Changing a minibinder against a plant PUM-HD protein

The target is a PUM-HD domain-containing protein from Mesangiospermae.

Target sequence: MAQDQNGCRWLQRIFDEGTSEDVQIIFNEIIDHVVTLMLKPFGNYVIQKLLDVCNEEQRLQIVFMVTKEPGQLVGICLNTYGTRAAQKLIETLKTRQQILFVVSSLKPGFLDLVKDQNGNHVIQRCLQCLSNEDKKFIFDAAAKFCVEIATHRHGCCVIQRCITHSTGNIETN

Starting binder: DMEYVLEVILRLTLIRVAYLRRKTREYRREGDKKNERRAQRDARMFSRAARRLARLLARERRKNQ

The two are predicted to dock like this:
């Protein structure tokens, strides 16, 4: 426990203080293990920090690793530790290609995500961070599964977020 | 399209209200006063949100004419 915690703090300090060359070296060592790390108590924190400091090419590689297997990103989102890394990933998406890979991977698991204690937070982060065009998949799915979402405990959290975004944007006018 | 988005959110909200009103009646029959009051309070909150959403939707529809 303490050794794992101390190792994670060391890596986080390198990401905070290190050069781009230092970041690239660490990235090369961990990229093949990114999915495994996202699912771990301390590893997910390392991945969150990497997402804060990585360049666009590195971020695209992370996106590819988490989306290349069907259902993999959804599985990460449902995990207690993975949901935090997935939310950070959503917050840091920059390019059209990154967004399309992620959205395409989330769509098939949308209902499972909305109904889950961990996964619903990823959908909420999408509502907060994505453009209106890119979050349209959420409203399309909500229209399709409206009864299932509206009558579920965690589905109501997504409804409240939708209301806040819609009324906040309009009421300030 | 904001009109479409508001329509979807309003539909979800109205279904949630109907669900909560049914749960309120069920808790009342069971004698579960704590959950009855909570469900009723939440139904009122979502009902107010639904009225706000309906007004916003009407305004958005006028813009799109």
């Amino acid at each position: 426990m303490a050794q794992d915690q101390n190792g994670c703090r060391w890596l986080q300090r390198i990401f905070d203080e290190g050069t781009s060359e230092d970041v690239q070296i660490i990235f090369n060592e961990i990229i093949d293990h990114v999915v495994t790390l996202m699912l771990k108590p301390f590893g997910n924190y390392v991945i969150q920090k990497l997402l804060d400091v990585c360049n666009e090419e590195q971020r695209l590689q992370i996106v590819f690793m988490v989306t290349k297997e069907p259902g993999q990103l959804v599985g990460i989102c449902l995990n207690t530790y993975g949901t935090r890394a997935a939310q950070k990933l959503i917050e840091t998406l920059k390019t059209r290609q990154q967004i399309l890979f992620v959205v395409s991977s989330l769509k098939p698991g949308f209902l499972d995500l909305v109904k889950d204690q961990n996964g619903n937070h990823v959908i909420q982060r999408c509502l907060q961070c994505l453009s209106n065009e890119d979050k349209k998949f959420i409203f399309d799915a909500a229209a399709k599964f409206c009864v299932e979402i509206a009558t579920h405990r965690h589905g109501c959290c997504v409804i409240q977020r939708c209301i806040t975004h819609s009324t906040g944007n309009i009421e300030t006018n | 399209d904001m009109e479409y988005v508001l329509e979807v959110i309003l539909r979800l909200t109205l279904i949630r209200v109907a669900y909560l009103r049914r749960k309120t009646r069920e808790y009342r029959r069971e004698g579960d006063k704590k959950n009855e009051r909570r469900a009723q309070r939440d139904a009122r909150m979502f009902s107010r949100a639904a009225r706000r959403l309906a007004r916003l939707l009407a305004r958005e529809r006028r813009k799109n004419q």

Nothing here was measured: every structure and every effect on binding is a computed prediction.

The first trial is I15V/R16Y, and the variant looks, in the prediction, like a far worse binder than the starting design. Both positions are on the binder's first helix. I15 normally rests against the target's C146, V147 and A150, while R16 hydrogen bonds to the backbone of A150 and lies against C156. Valine shortens one side chain, and tyrosine swaps the other's flexible, charged arm for a rigid ring. The variant has no reliable placement on the target, and either change could be responsible. The starting design remains the template, meaning the best design so far, on which the next trial is built.

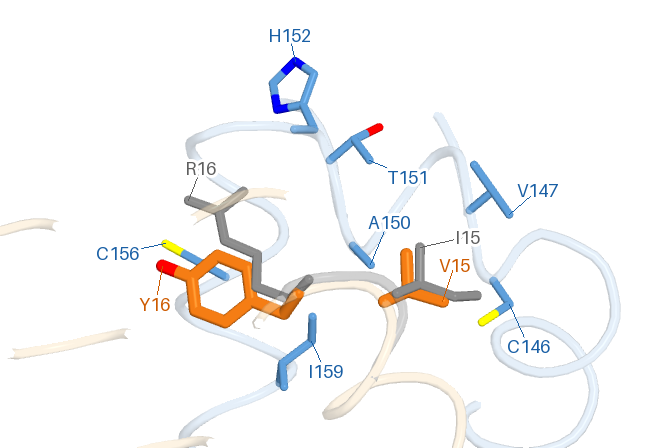
I15V/R16Y near the target's C146, V147, A150 and C156, with old side chains in gray, new ones in orange and target residues in blue. Dashes in these pictures mark polar contacts in a single prediction; some don't hold up in repeat predictions, and the text doesn't count them.

T13V, also on the first helix, is predicted to help binding. The threonine only grazes the target's I159 and I163, whereas valine settles against I163. The two amino acids have nearly the same shape, but valine has a methyl where threonine has a hydroxyl, which probably suits these greasy neighbors better. The binder's A49 loses its own contact with I163, yet the design comes out ahead, and V13 joins the template.

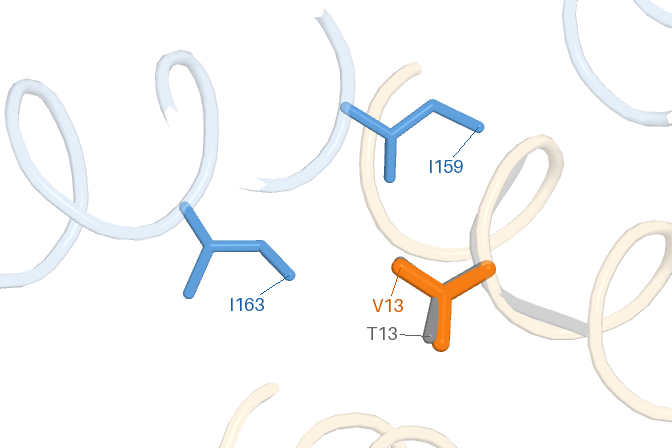
T13V beside the target's I159 and I163.

For Y19L/R52Y, the computed effect on binding is strongly unfavorable. In the template, Y19 on the first helix leans on the target's T151, and R52 on the second helix just brushes T167. The variant gives up an aromatic ring at one site and trades a positive charge for a ring at the other. It has no convincing bound position, so there are no new contacts to help divide the blame. Both changes are dropped.

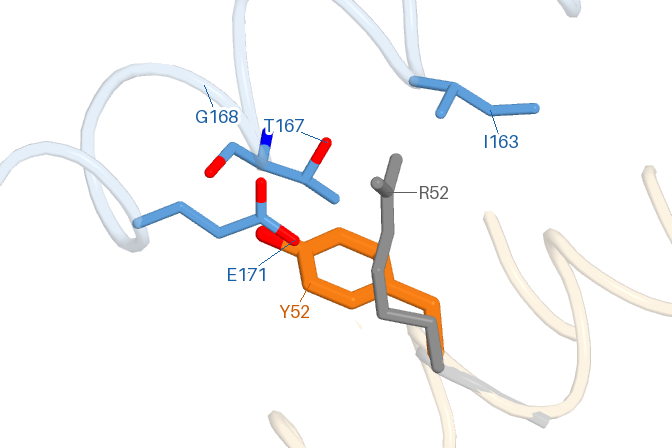
R52Y, superimposed on the template complex, near the target's I163, T167 and E171.

Introduce Y19Q/M45N and the result is a steep decline in predicted binding. The binder now docks differently. Where Y19 lay against the target's T151, Q19 makes hydrogen bonds to the target's D22 and the backbone of its I14, far away in the sequence. On the binder's second helix, M45 had a glancing contact with Q160, and N45 has no lasting partner. New hydrogen bonds can look like progress, but these belong to a different and much less favored arrangement. The template stays as it is.

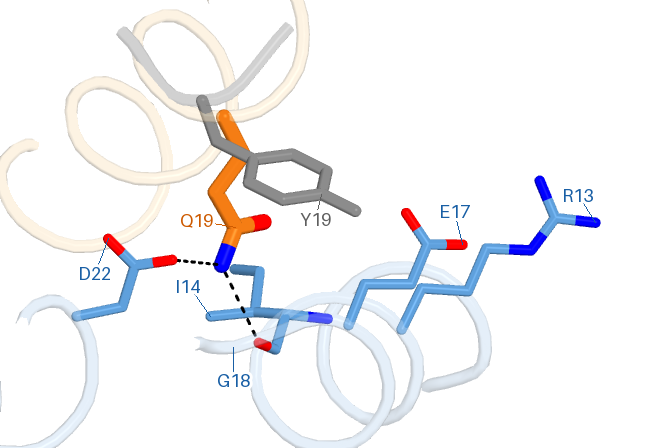
Y19Q near the target's I14 and D22, with the template binder superimposed on the variant.

The Y19N/R59K variant is modelled as a much poorer binder than the template and is set aside. Asparagine is small and polar, and probably cannot cover the target's T151 as the tyrosine ring does. Lysine keeps the charge of R59, a second-helix residue that only skims I170. That makes position 19 the more obvious suspect, although the variant finds no dependable pose and neither change is tested alone.

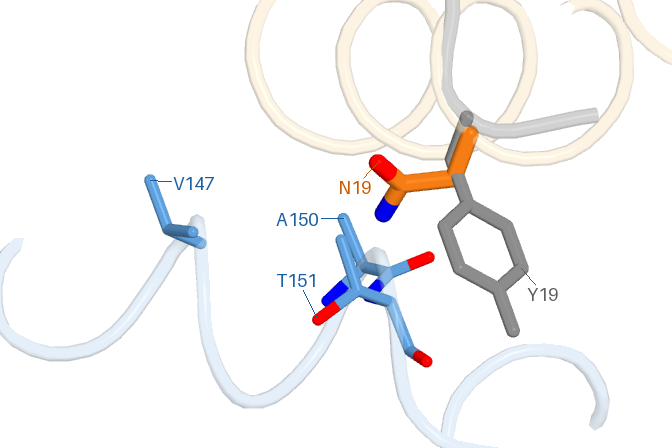
Y19N, superimposed on the template complex, with the target's V147, A150 and T151.

Y19L/F46V seems, by the prediction, to hurt binding badly. It removes an aromatic ring from each helix: Y19 from the target's T151, and F46 from a spot next to Q160. Leucine and valine are still hydrophobic, but they are smaller and lack a broad, flat face, so they may leave these surfaces poorly covered. How the variant would sit on the target is unresolved, and neither change is kept.

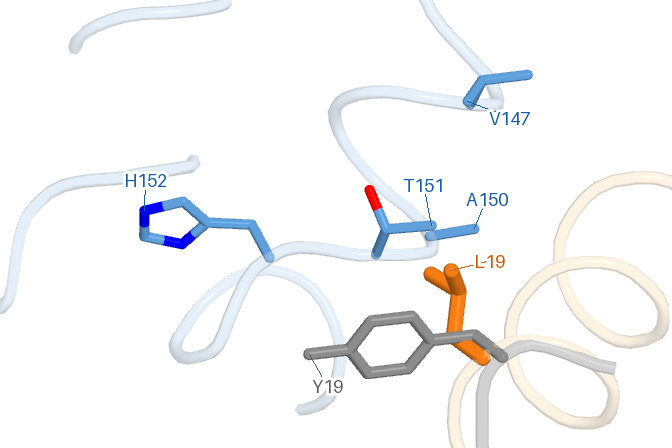
Y19L, superimposed on the template complex, beside the target's A150, T151 and H152.

The predicted effect of M2P/V5I, at the start of the first helix, is favorable. M2 has no stable contact in the current template, while P2 tucks against the target's I170. Isoleucine at position 5 keeps the valine's contact with F139 and also reaches N132. On the second helix, L56 now meets the target's E171 and E60 meets I170. Proline is often comfortable in a helix's first turn, where its missing backbone NH costs little, and isoleucine adds a little hydrophobic bulk. Either could explain the gain, and both go into the template.

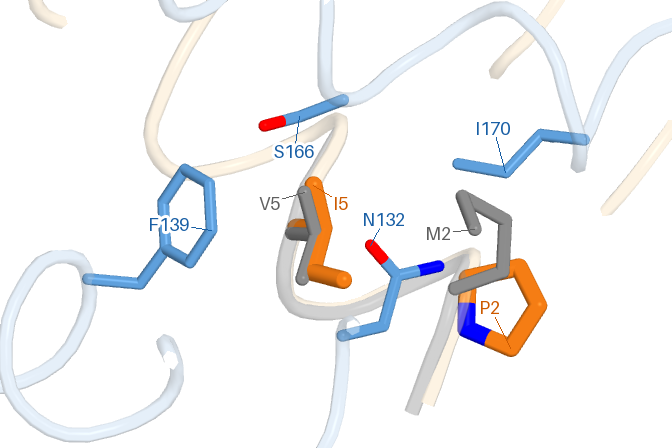
M2P/V5I with the target's N132, F139 and I170.

Make the changes L12F/I15Q and predicted binding falls sharply. L12 sits in the middle of the first helix's binding face, among the target's A142, C146, I149 and I159. One turn along, I15 covers C146, V147 and A150. Phenylalanine may be too bulky for the first site, and glutamine puts a polar amide on the nonpolar second one. These remain guesses, because the variant cannot be placed with any confidence. The template keeps L12 and I15.

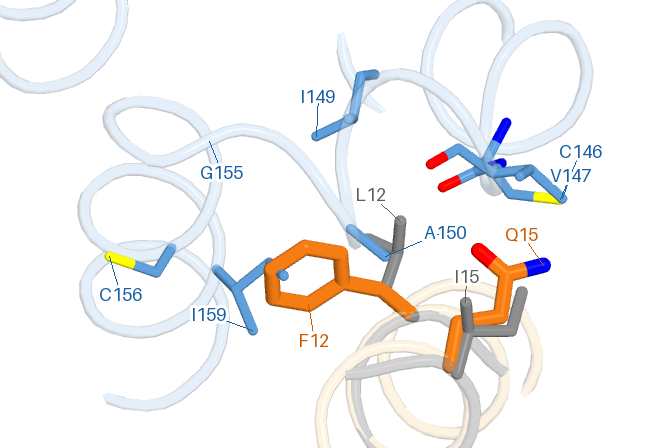
L12F/I15Q, superimposed on the template complex, among the target's C146, V147, I149, A150 and I159.

V8A/Y19Q gives a variant that is expected to bind far less well than the template, again with no trustworthy pose. V8, on the first helix, fits against the target's F139, A142 and A143, and trimming it to alanine would likely leave a gap. Glutamine once more takes the ring away from T151. Every replacement of Y19 has fared very poorly, which points to the tyrosine as important, though each came with a second change. This pair is discarded too.

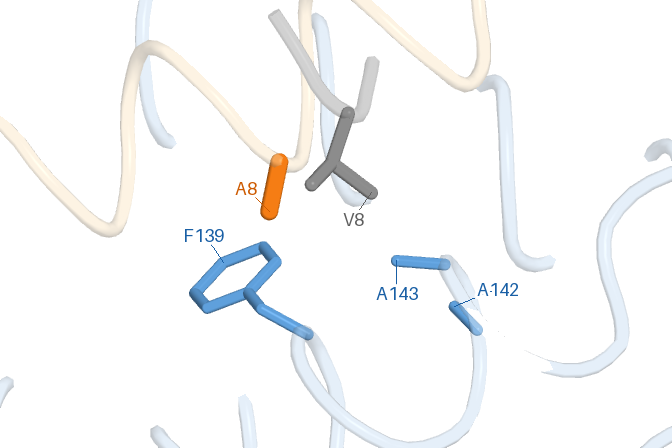
V8A facing the target's F139, A142 and A143.

K63I, near the end of the second helix, appears in the prediction to hurt binding. Neither lysine nor isoleucine holds a contact with the target here. Elsewhere, the binder's R16 gains packing against A150 and its L53 and L56 reach T167, while I5 loses N132. These shifts do not explain the decline. An exposed position may simply suit a charged, helix-friendly lysine better than a greasy isoleucine. K63 stays.

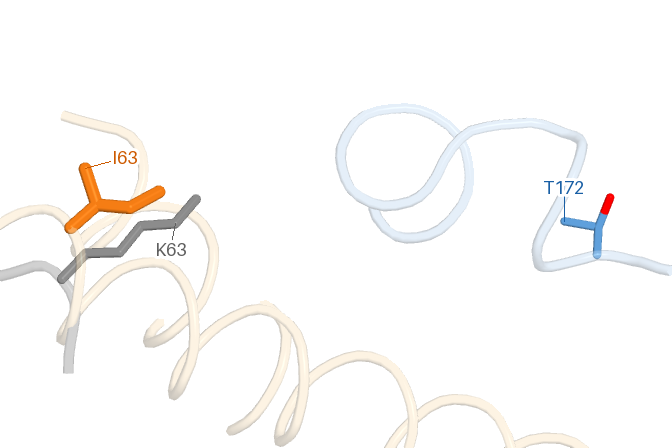
K63I and the target's T172.

For L56F, the modelled effect is heavily unfavorable. L56, on the second helix, lies against the target's E171, and the phenylalanine goes to I170 instead. As it does, the binder's P2, L6 and E60 all lose touch with I170. F46 picks up C156, but that evidently does not compensate. The larger ring seems to crowd out the residues that shared I170, so a contact that looks good in isolation costs the interface as a whole. The leucine is retained.

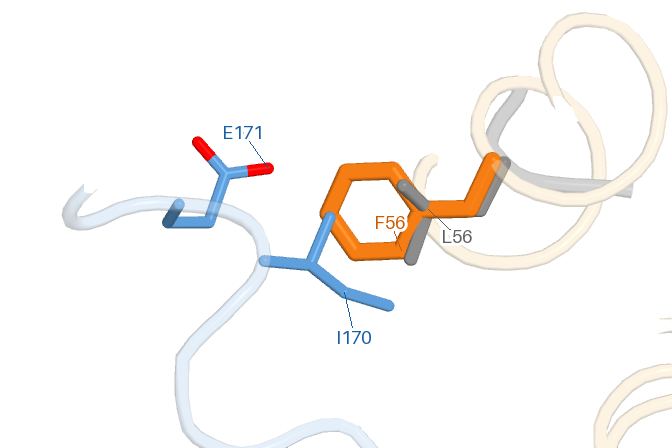
L56F next to the target's I170 and E171.

Put in F46H and the prediction shows a large drop in binding. Phenylalanine rests on the target's Q160, whereas histidine makes only faint contact with Q160 and I163. The binder's I5 also loses N132. Since this is a single change, it shows that a ring alone is not enough at position 46. Histidine is smaller and more polar, and the site probably wants more nonpolar surface than it offers. The template is unchanged.

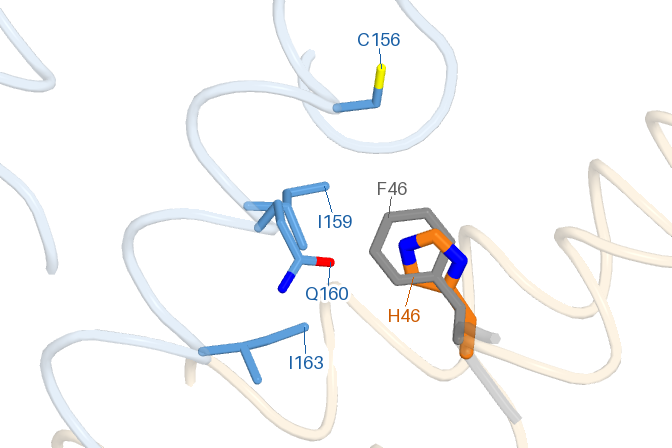
F46H near the target's I159, Q160 and I163.

The L6M/E60A variant is computed to be a much weaker binder than the template. L6 and E60 approach the target's I170 from different helices, and neither replacement keeps a steady hold on the target. The loss spreads, as the binder's P2 leaves I170, L56 leaves E171 and I5 leaves N132. Methionine is floppier than leucine and alanine is much shorter than glutamate, so either might loosen this end of the interface. Neither is carried forward.

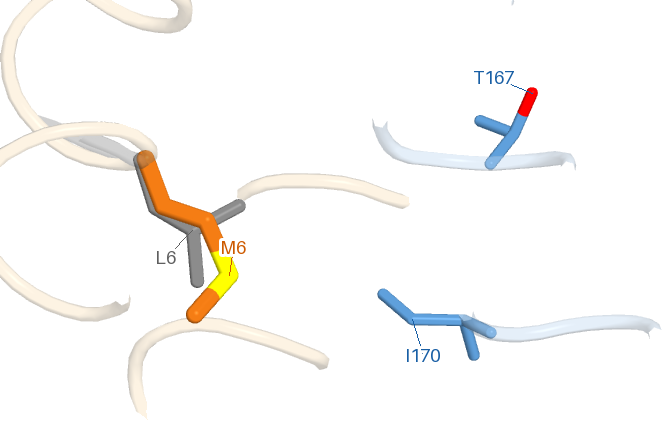
L6M beside the target's T167 and I170.

R16W is predicted to do severe harm to binding. In the template, the arginine hydrogen bonds to the backbone of the target's A150 and H152 and lies along C156. With tryptophan there, no credible pose emerges, so this position can undo the interface on its own. Arginine's long arm and spread of hydrogen bond donors are well suited to reaching backbone carbonyls, and a stiff indole ring presumably cannot copy that geometry. R16 stays.

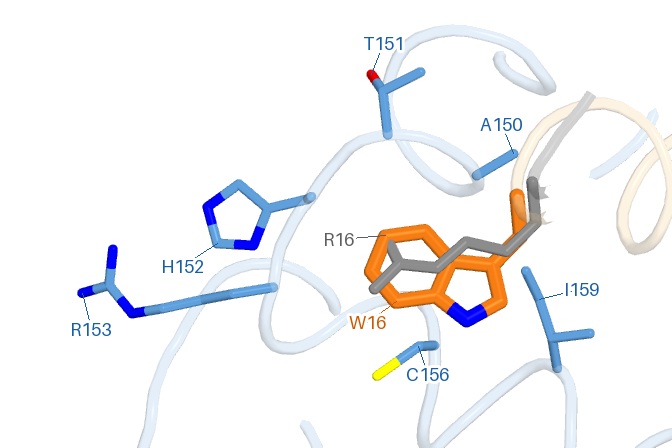
R16W, superimposed on the template complex, near the target's A150, H152 and C156.

The computed effect of F46W/A49Q, both on the second helix, is favorable. Tryptophan keeps the contact with the target's Q160 and extends to I159, and glutamine lies against I163, which alanine hardly reached. On the first helix, L6 gains T167, I9 gains I163 and R16 adds packing against A150. I5 loses N132, so that contact is apparently dispensable. The longer side chains plausibly fill spare room, and a larger ring at 46 fits with the poor showing of valine and histidine there, but the credit belongs to the pair. Both enter the template.

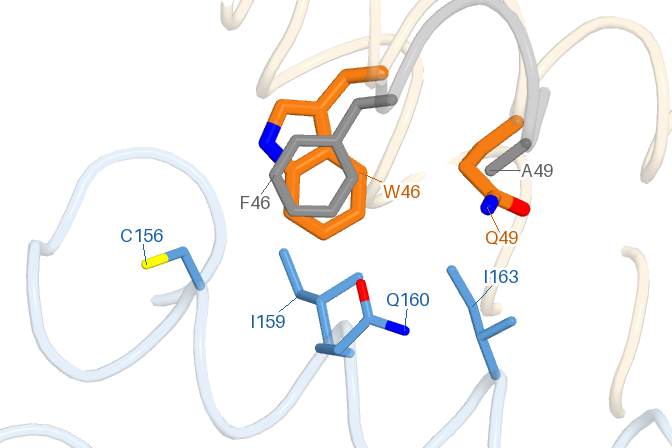
F46W/A49Q with the target's I159, Q160 and I163.

Introduce R16S/Q49E and expected binding drops a long way, with no well-defined pose. Serine is probably too short to reproduce the arginine's hydrogen bond to the target's A150 backbone or its packing against C156. Glutamate keeps the shape of Q49 but brings a negative charge up to the hydrophobic I163. Given the result with R16W, losing the arginine could be enough, so this says little about glutamate itself. Both changes are left behind.

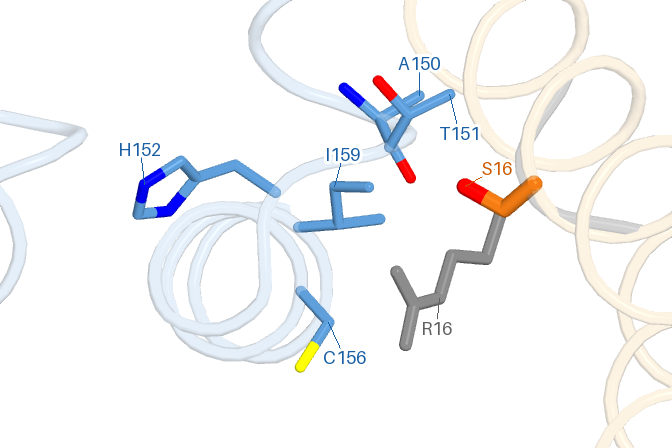
R16S, superimposed on the template complex, with the target's A150, H152 and C156.

The Y4L variant looks like a worse binder than the template in the prediction. Y4, early in the first helix, hydrogen bonds to the target's D140. Leucine has no polar group to offer and makes no lasting contact. Farther off, the binder's Q49 loses I163 and its R59 loses E171. The missing hydrogen bond is the simplest explanation, and the tyrosine is kept.

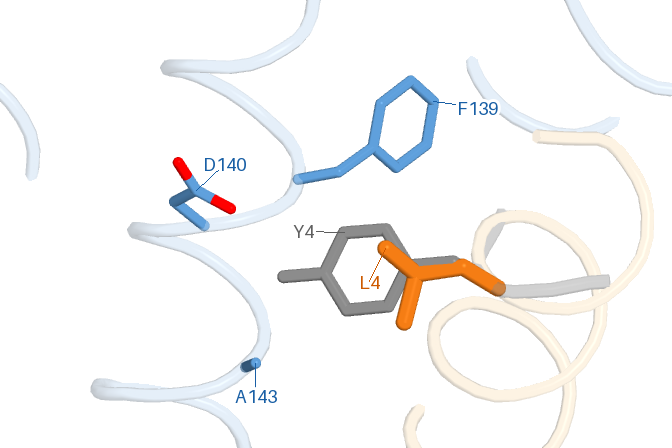
Y4L near the target's F139, D140 and A143.

R16I seems to damage predicted binding greatly and is not adopted. Isoleucine could in principle supply nonpolar contact with the target's A150 and C156, but its side chain cannot hydrogen bond to the A150 backbone, and the variant has no reliable bound position. Aromatic, small polar and aliphatic replacements have all fared very poorly here, tryptophan and isoleucine as single changes. The likely requirement is arginine's combination of reach and hydrogen bonding, perhaps along with its charge.

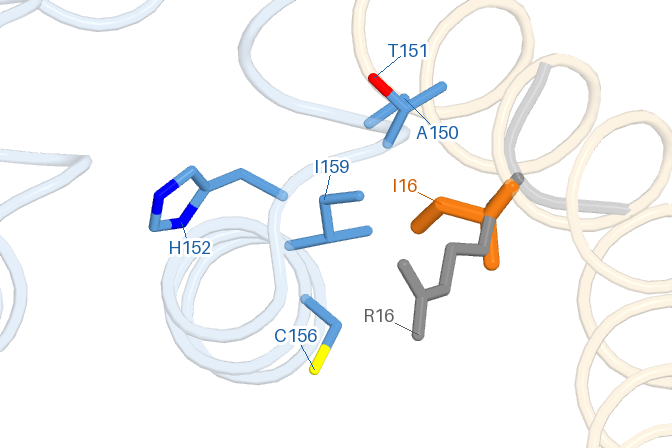
R16I, superimposed on the template complex, beside the target's A150, H152 and C156.

The best design overall carries M2P/V5I/T13V/F46W/A49Q. It is predicted to bind far better than the starting design, and its interface is modelled with confidence.

Final binder: DPEYILEVILRLVLIRVAYLRRKTREYRREGDKKNERRAQRDARMWSRQARRLARLLARERRKNQ

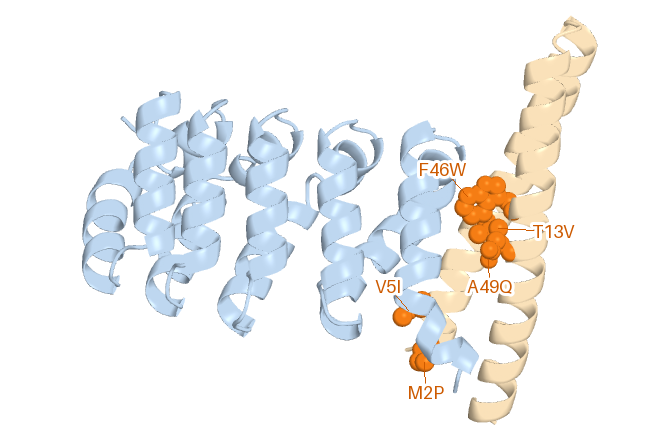
The final complex, with the target in pale blue, the binder in pale orange and the side chains that differ from the start as orange spheres.

What the predictions favor against this target is a closely fitted hydrophobic stripe along the binder's first helix. I5, V8, I9, L12 and I15 cover the target from F139 through C146 and A150 to I159 and I163, and position 13 does better with valine than with threonine. Around that stripe, the predictions favor arginine at 16 for the A150 backbone and tyrosine at 4 for D140. They also favor tyrosine at 19 against T151, though that evidence comes only from paired changes.

On the second helix, the preference is for a large, mostly nonpolar ring at 46, against the target's I159 and Q160, with tryptophan doing best alongside glutamine at 49 on I163. At the end of the interface, the binder's P2, L6 and E60 share the target's I170, while L56 and R59 contact E171 and R52 forms a salt bridge with it. The predictions argue against replacing R16, putting a smaller or more polar side chain at 19 or 46, crowding I170 with a ring at 56, or swapping the lysine at 63 for isoleucine. They favor modest additions of nonpolar contact that leave the existing hydrogen bonds and neighboring side chains in place.